Researcher: What surface does this 80-residue minibinder cover on its target, a pyridoxamine 5'-phosphate oxidase N-terminal domain-containing protein from a Dehalococcoidia bacterium?

Target: MNYHEALPFLTRNHKGVISTNRPDGSTHSSIVVCGIYSDKPAFVSVYPKSQKILNLRRNPKCTLVSVTGDWRNYVVVEGLVSLTDYGNTDKEIMRTQLRETYMSCSDTPHPNWDEYDKAMVRQEATIVIIEPTRMYGLLR

Starting binder: MLKLLFEVKVNDKELLRIYFDLDNKKYKVVITDINGEKVIEEKEFVDAKTMVTFAMDYLENKDAYKQLQELLKFAEENFN

Structure prediction before any mutation:
């Protein structure tokens, strides 16, 4: 399966599980609400102390599983994460990227973009973008 | 006005509460000390799914697995 085949499914399905690497080499898995940014899997975190974000800052390797509730369709994306936040990225770039990622993850615009922008600054938002290295799955 | 939707004792030191802000039409997840006097964390969300994901990550980070099961039951009953 190439990414072009998987992208329509990854765009529509927002139920994901991300697996990341703990310092001791064990795997941590957690639920994410995922979408797309620049045709790559992406999600937003507002909890920088979460295990998934701590792991990804140390080791950017991850596996994202996007799967439907009936088990009939799934895509697995192995990749390398880039993390963008207010410490490493210009505030105006963060605003644009966060708004686009929000719309992709929720399939809808935010009801008040000014309030969203302020909340993301206060909540220390991090954008997680996955560069795919390998993909597989089943799309029926 | 904030409407309390869910409350759980995270551990001997912390409470987690989920509110719906009726005036602003958004969810708030608030973590306080056990007496409810000092705010430790406060997050807001328009969308229930992202709100529940944050709360799950928080409870997991605190090894509060029994409380995580209570949250998941609440979420299933209210945000199916």
């Amino acid at each position: 399966m190439n990414y072009h085949e998987a992208l329509p499914f990854l765009t529509r399905n927002h139920k994901g599980v991300i697996s990341t690497n703990r310092p001791d080499g064990s795997t941590h898995s957690s639920i994410v609400v995922c979408g797309i940014y620049s045709d790559k899997p992406a999600f937003v975190s507002v909890y920088p102390k979460s295990q998934k974000i701590l792991n990804l800052r140390r080791n950017p390797k991850c596996t994202l599983v996007s799967v439907t509730g009936d088990w009939r369709n799934y895509v697995v994306v192995e990749g390398l994460v880039s993390l963008t936040d207010y410490g490493n990225t210009d505030k105006e770039i963060m605003r644009t990227q966060l708004r686009e990622t929000y719309m992709s993850c929720s399939d809808t615009p935010h009801p008040n973009w000014d309030e969203y922008d302020k909340a993301m600054v206060r909540q220390e938002a991090t954008i997680v973008i996955i560069e795919p290295t390998r993909m597989y799955g089943l799309l029926r | 006005m904030l409407k309390l939707l869910f409350e759980v004792k995270v551990n001997d030191k912390e409470l987690l509460r989920i509110y719906f802000d009726l005036d602003n039409k958004k969810y708030k997840v608030v973590i306080t000390d056990i007496n409810g006097e000092k705010v430790i964390e406060e997050k807001e969300f328009v969308d229930a799914k992202t709100m529940v994901t944050f709360a799950m990550d928080y409870l997991e980070n605190k090894d509060a697995y029994k409380q995580l099961q209570e949250l998941l039951k609440f979420a299933e009953e209210n945000f199916n």

Modeller: The binder's first helix lies against the target's Y47 loop and nearby H28, V33 and K52. Its third and fourth strands face the target helix bearing E115, A119, R122 and Q123. Every structure and binding outcome here is computed, with no affinity measurements behind it.

Researcher: The first step is F54Y. Binder F54 rests against target Y47. What does a hydroxyl do?

Modeller: It is predicted to impair binding severely. No reliable pose emerges, perhaps because the site cannot accommodate a polar tip on the ring.

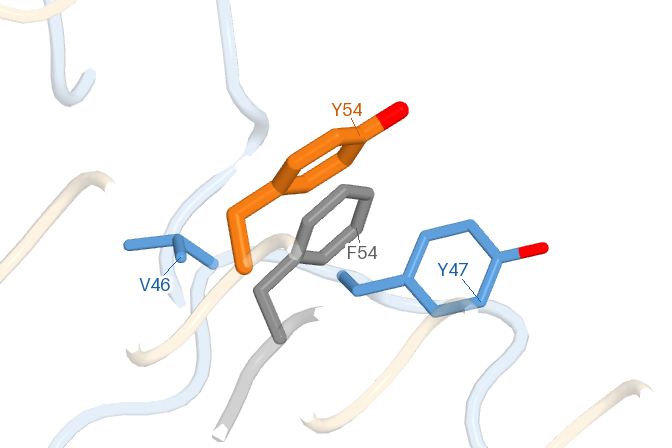
F54Y beside target V46 and Y47, with the old side chain gray, the new one orange and target residues blue. In every panel, a dashed line is a polar contact in that particular model; the text counts only contacts that most of the models share.

Researcher: And E44D? Binder E44 touches target A119, forms a salt bridge with R122 and hydrogen-bonds to Q123 through its backbone.

Modeller: This is expected to be a weaker binder. Only the backbone bond survives, and binder T50 leaves target V33. Aspartate is probably too short to reach R122.

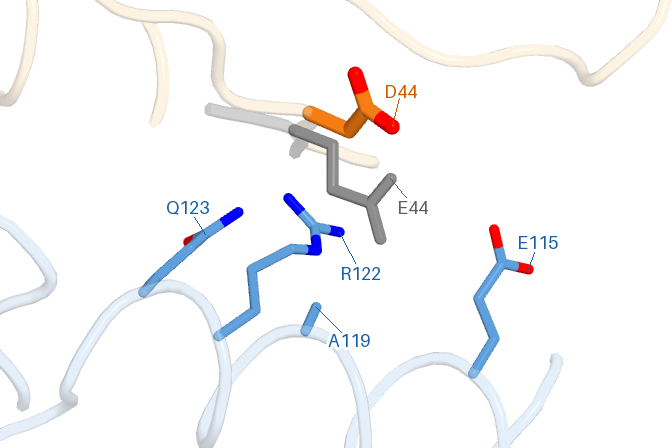
E44D with target E115, A119, R122 and Q123.

Researcher: Suppose E44D comes with Y58M, replacing a binder ring that lies against target Y47.

Modeller: The pair is computed to be strongly unfavorable. M58 still meets Y47, but D44 only grazes Q123, and T50 again leaves V33. Since E44D alone costs less, losing the ring probably adds to the damage.

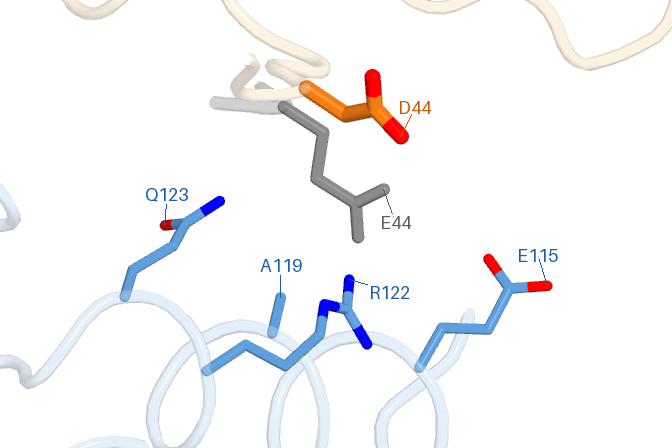
E44D in the double mutant, with target A119, R122 and Q123.

Researcher: What about D57E with D63Q? Binder D57 contacts target Y47 and pairs with K52, while D63 has no lasting contact.

Modeller: Together they are expected to enhance affinity, and this becomes the working design. E57 keeps both partners, touches target S50, and hydrogen-bonds to S45 and the backbone of V46 and Y47. The pose shifts: binder D47 gains a hydrogen bond to target H110, while E44 loses its R122 salt bridge and K43 its bond to the target backbone. Q63 stays uninvolved, so glutamate's longer reach is the likely cause, though neither mutation appears alone.

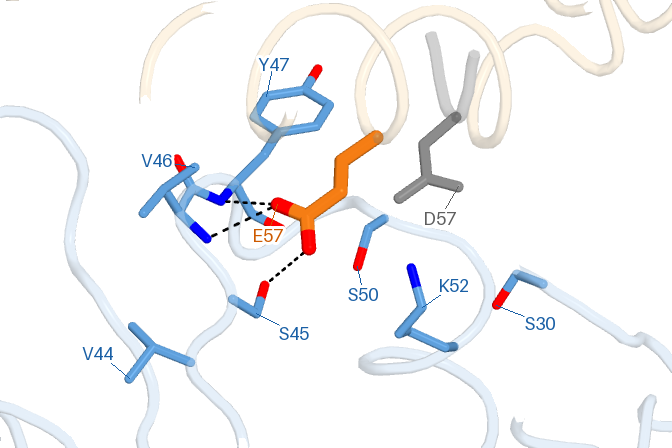
D57E with target S45, V46, Y47, S50 and K52.

Researcher: Next come K43E and E57P. Binder K43 leans on target Q123, and E57 holds that loop network.

Modeller: A much weaker binder is expected, with no dependable pose. Proline cannot supply the carboxylate's bonds and may distort the helix, but the charge reversal could also contribute.

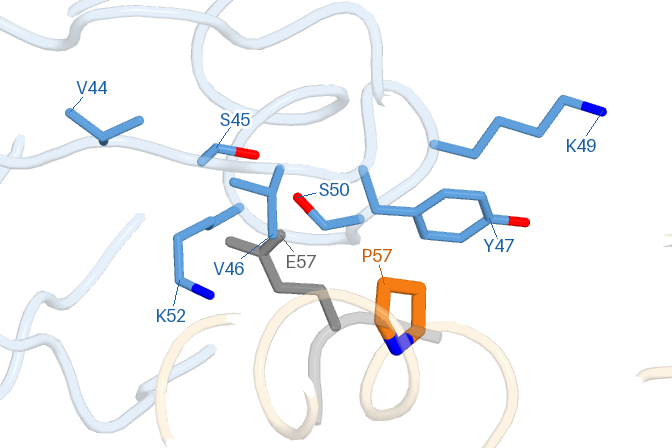
E57P overlaid on the working design's pose, near target S45, Y47 and K52.

Researcher: And E57P with K26R, where binder K26 forms a salt bridge with target E115?

Modeller: Again, binding is predicted to suffer greatly, and the pose is uncertain. Arginine preserves the charge, so suspicion falls on the shared proline.

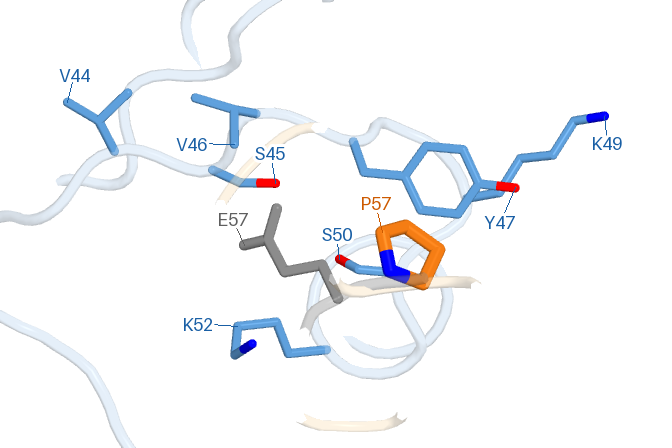
E57P from the K26R pair, overlaid near target S45, Y47 and K52.

Researcher: How does N61D fare? Binder N61 touches target Y47 and K49 and hydrogen-bonds to the latter's backbone.

Modeller: It is expected to reduce affinity. D61 touches Y47 and S50 and bonds to the Q51 backbone instead. Despite new contacts elsewhere, binder E57 loses target S50, and binder E60 loses its salt bridge to target K52. Another negative charge may unsettle those neighboring glutamates.

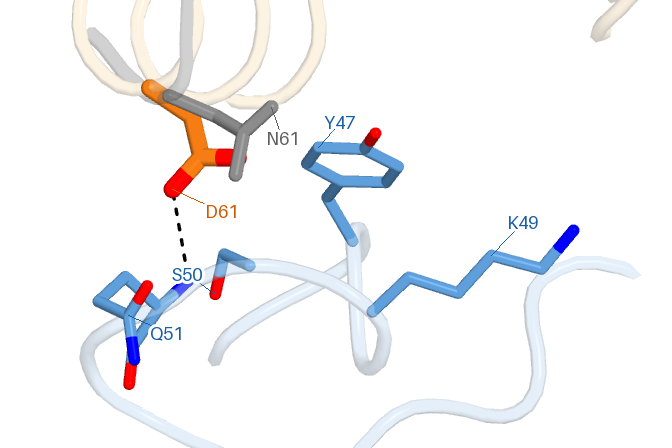
N61D with target Y47, K49, S50 and Q51.

Researcher: What if E57M replaces the carboxylate bonded to target S45 and the loop backbone?

Modeller: That is computed to be highly unfavorable, leaving no credible pose. Methionine is long and suits a helix, so the missing polar bonds probably matter most.

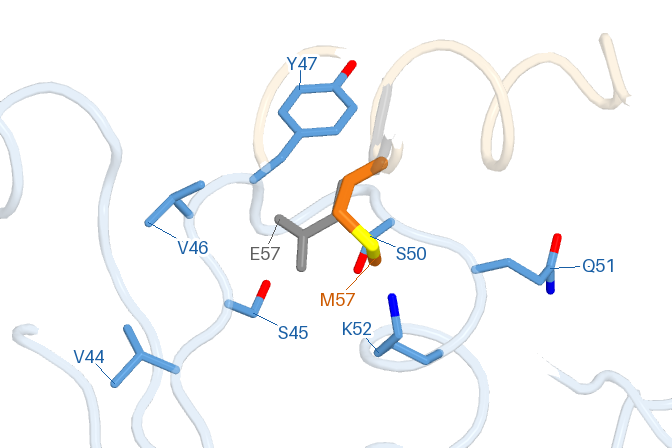
E57M overlaid on the working design's pose, near target S45, Y47 and K52.

Researcher: Consider Y58L with E60F. Binder Y58 contacts target Y47; E60 touches H28 and Q51, hydrogen-bonds to S30 and pairs with K52.

Modeller: The combination is predicted to impair binding sharply, and its placement is unresolved. It removes both ring packing and a charged anchor, and this step cannot separate the two.

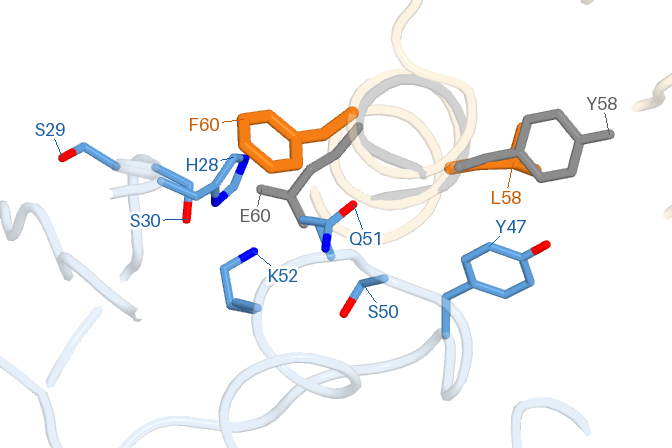
Y58L and E60F overlaid near target H28, S30, Y47 and K52.

Researcher: Then E44Y with F45Y? Binder E44 now bonds to target R122 through its backbone, and F45 lies against Q123.

Modeller: Expect a weaker binder. Y45 adds a hydrogen bond to Q123, while Y44 merely brushes A119 and R122. Losing the backbone bond may matter, but with several contacts gained elsewhere, the explanation is unclear.

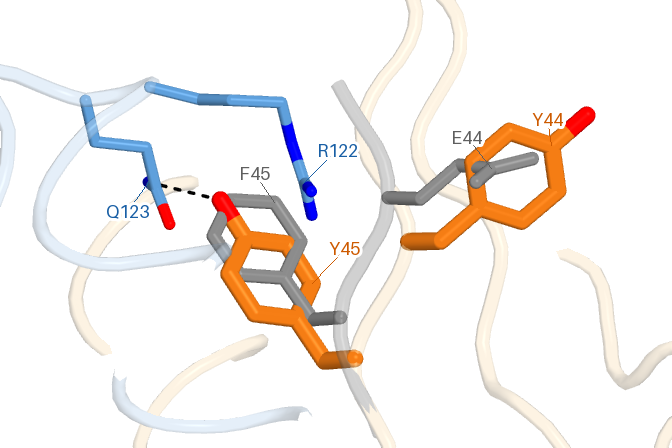
E44Y and F45Y with target R122 and Q123.

Researcher: What of K26S and F54A, at the binder residues that meet target E115 and Y47, respectively?

Modeller: They are expected to reduce affinity substantially. The binder sits differently, with S26 making no steady contact and A54 just skimming target V33. Either the lost salt bridge or the lost ring could be responsible.

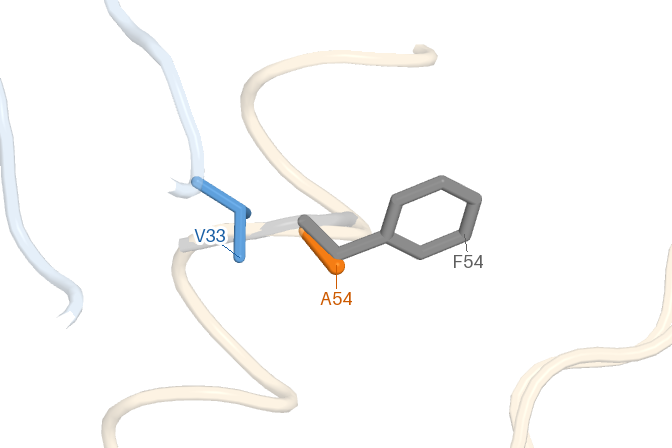
F54A with target V33.

Researcher: And E60F alone, changing the binder's contact with target H28, S30, Q51 and K52?

Modeller: It is computed to be very unfavorable, with no trustworthy pose. A greasy ring seems ill suited to this polar patch. That could explain the earlier pair, leaving Y58L's effect unknown.

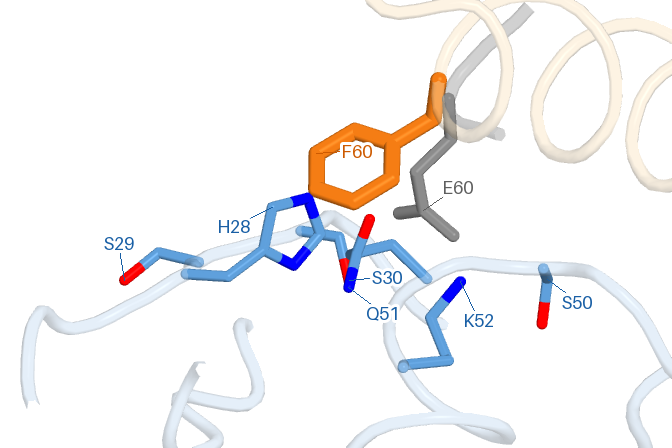
E60F overlaid near target H28, S30, Q51 and K52.

Researcher: How about F54K with E57D? Both original residues touch target Y47, and binder E57 also bonds to the loop.

Modeller: A far weaker binder is predicted, without a settled pose. Aspartate likely gives up the extra reach, but the starting design holds a pose with it, so placing lysine at a hydrophobic contact probably contributes.

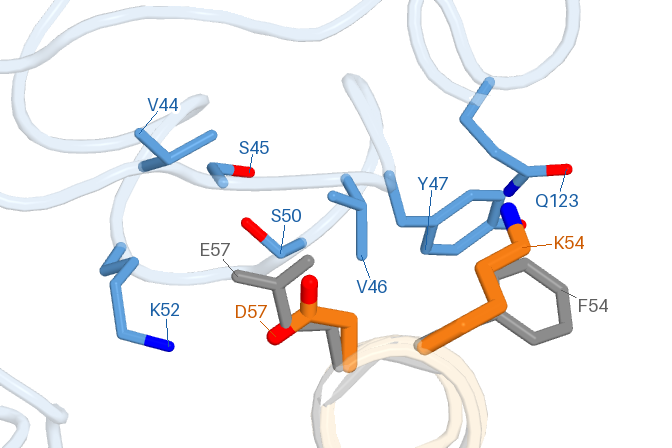
F54K and E57D overlaid near target S45, Y47, K52 and Q123.

Researcher: What does E60N do, putting an amide where the binder meets target S30 and K52?

Modeller: It is predicted to impair binding heavily, and no pose is convincing. Polarity alone seems insufficient; glutamate's charge, length or both appear necessary.

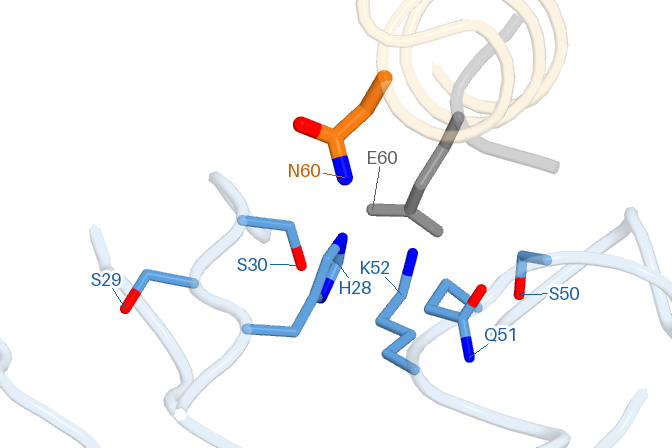
E60N with target H28, S30, Q51 and K52.

Researcher: Now K49I. The binder's K49 makes only glancing contact with target S106.

Modeller: This is predicted to improve binding and joins the working design. I49 nestles against target V33, and binder D47 gains contact with Y102. A branched hydrocarbon probably suits valine better than a flexible, charged chain does.

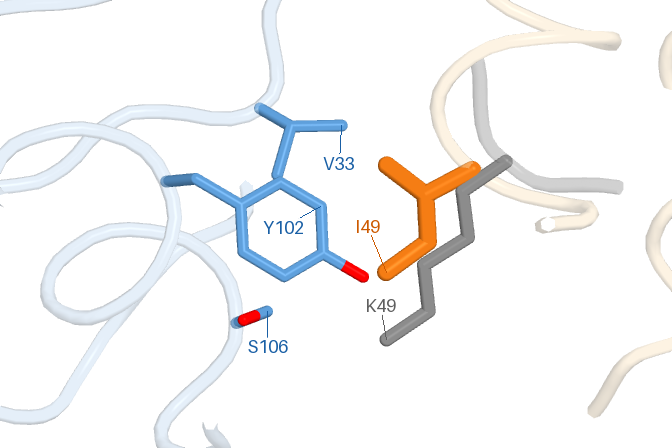
K49I with target V33, Y102 and S106.

Researcher: And N61S, at the binder residue that touches target Y47 and bonds to the K49 backbone?

Modeller: Predicted affinity is essentially unchanged, so N61 stays. Serine keeps only the Y47 contact, suggesting that the backbone bond is dispensable and that aspartate's problem is its charge.

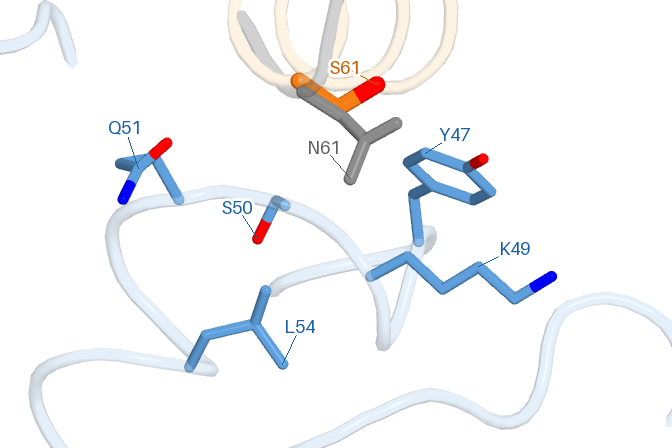
N61S with target Y47, K49, S50 and Q51.

Researcher: What about K43T, where the binder's lysine rests on target Q123?

Modeller: It is expected to be a much stronger binder and is carried forward. T43 keeps that contact and hydrogen-bonds to both R122 and Q123, while binder K26 and F45 gain packing against target E115 and A119. Threonine suits a strand and removes a positive charge near R122, which may outweigh binder E44 now approaching the like-charged E115.

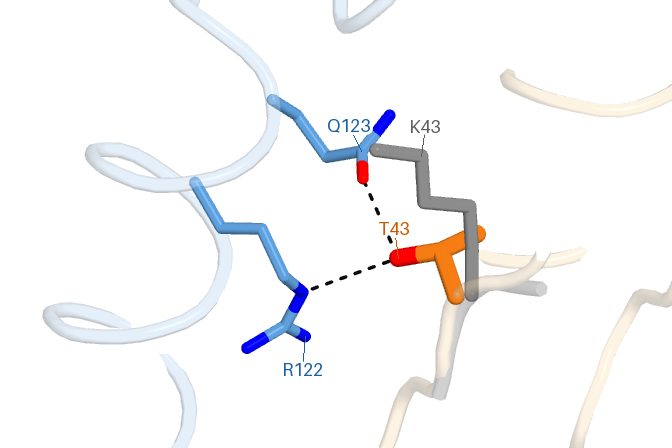
K43T with target R122 and Q123.

Researcher: Which design comes out best?

Modeller: The one carrying K43T, K49I, D57E and D63Q. It has a confidently modelled interface and is predicted to bind far more strongly than the start.

Final binder: MLKLLFEVKVNDKELLRIYFDLDNKKYKVVITDINGEKVIEETEFVDAITMVTFAMEYLENKQAYKQLQELLKFAEENFN

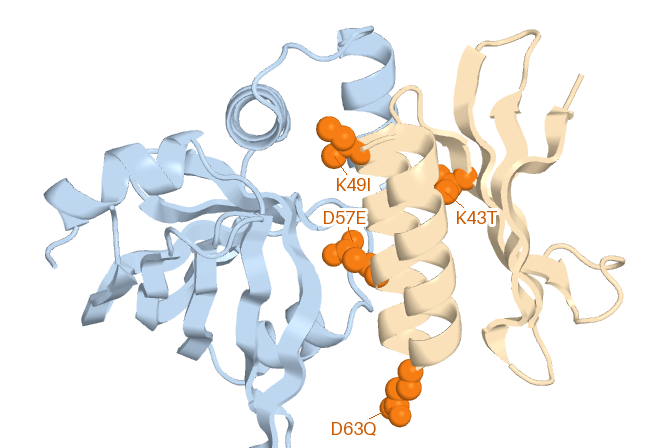
The whole final complex, with the target pale blue, the binder pale orange and the mutated side chains as orange spheres.

Researcher: So what does this target want from a binder?

Modeller: The predictions favor glutamate at binder position 57, reaching target S45 and the loop backbone, and at 60, facing H28 and K52. They favor phenylalanine at 54 and probably tyrosine at 58 against target Y47, isoleucine at 49 against V33, and threonine at 43 for R122 and Q123. Binder K26 keeps its salt bridge to target E115, though its value is never isolated, and position 61 accepts asparagine or serine. They argue against shortening or neutralizing either anchoring glutamate, adding polarity at 54, and placing aspartate at 44 or 61.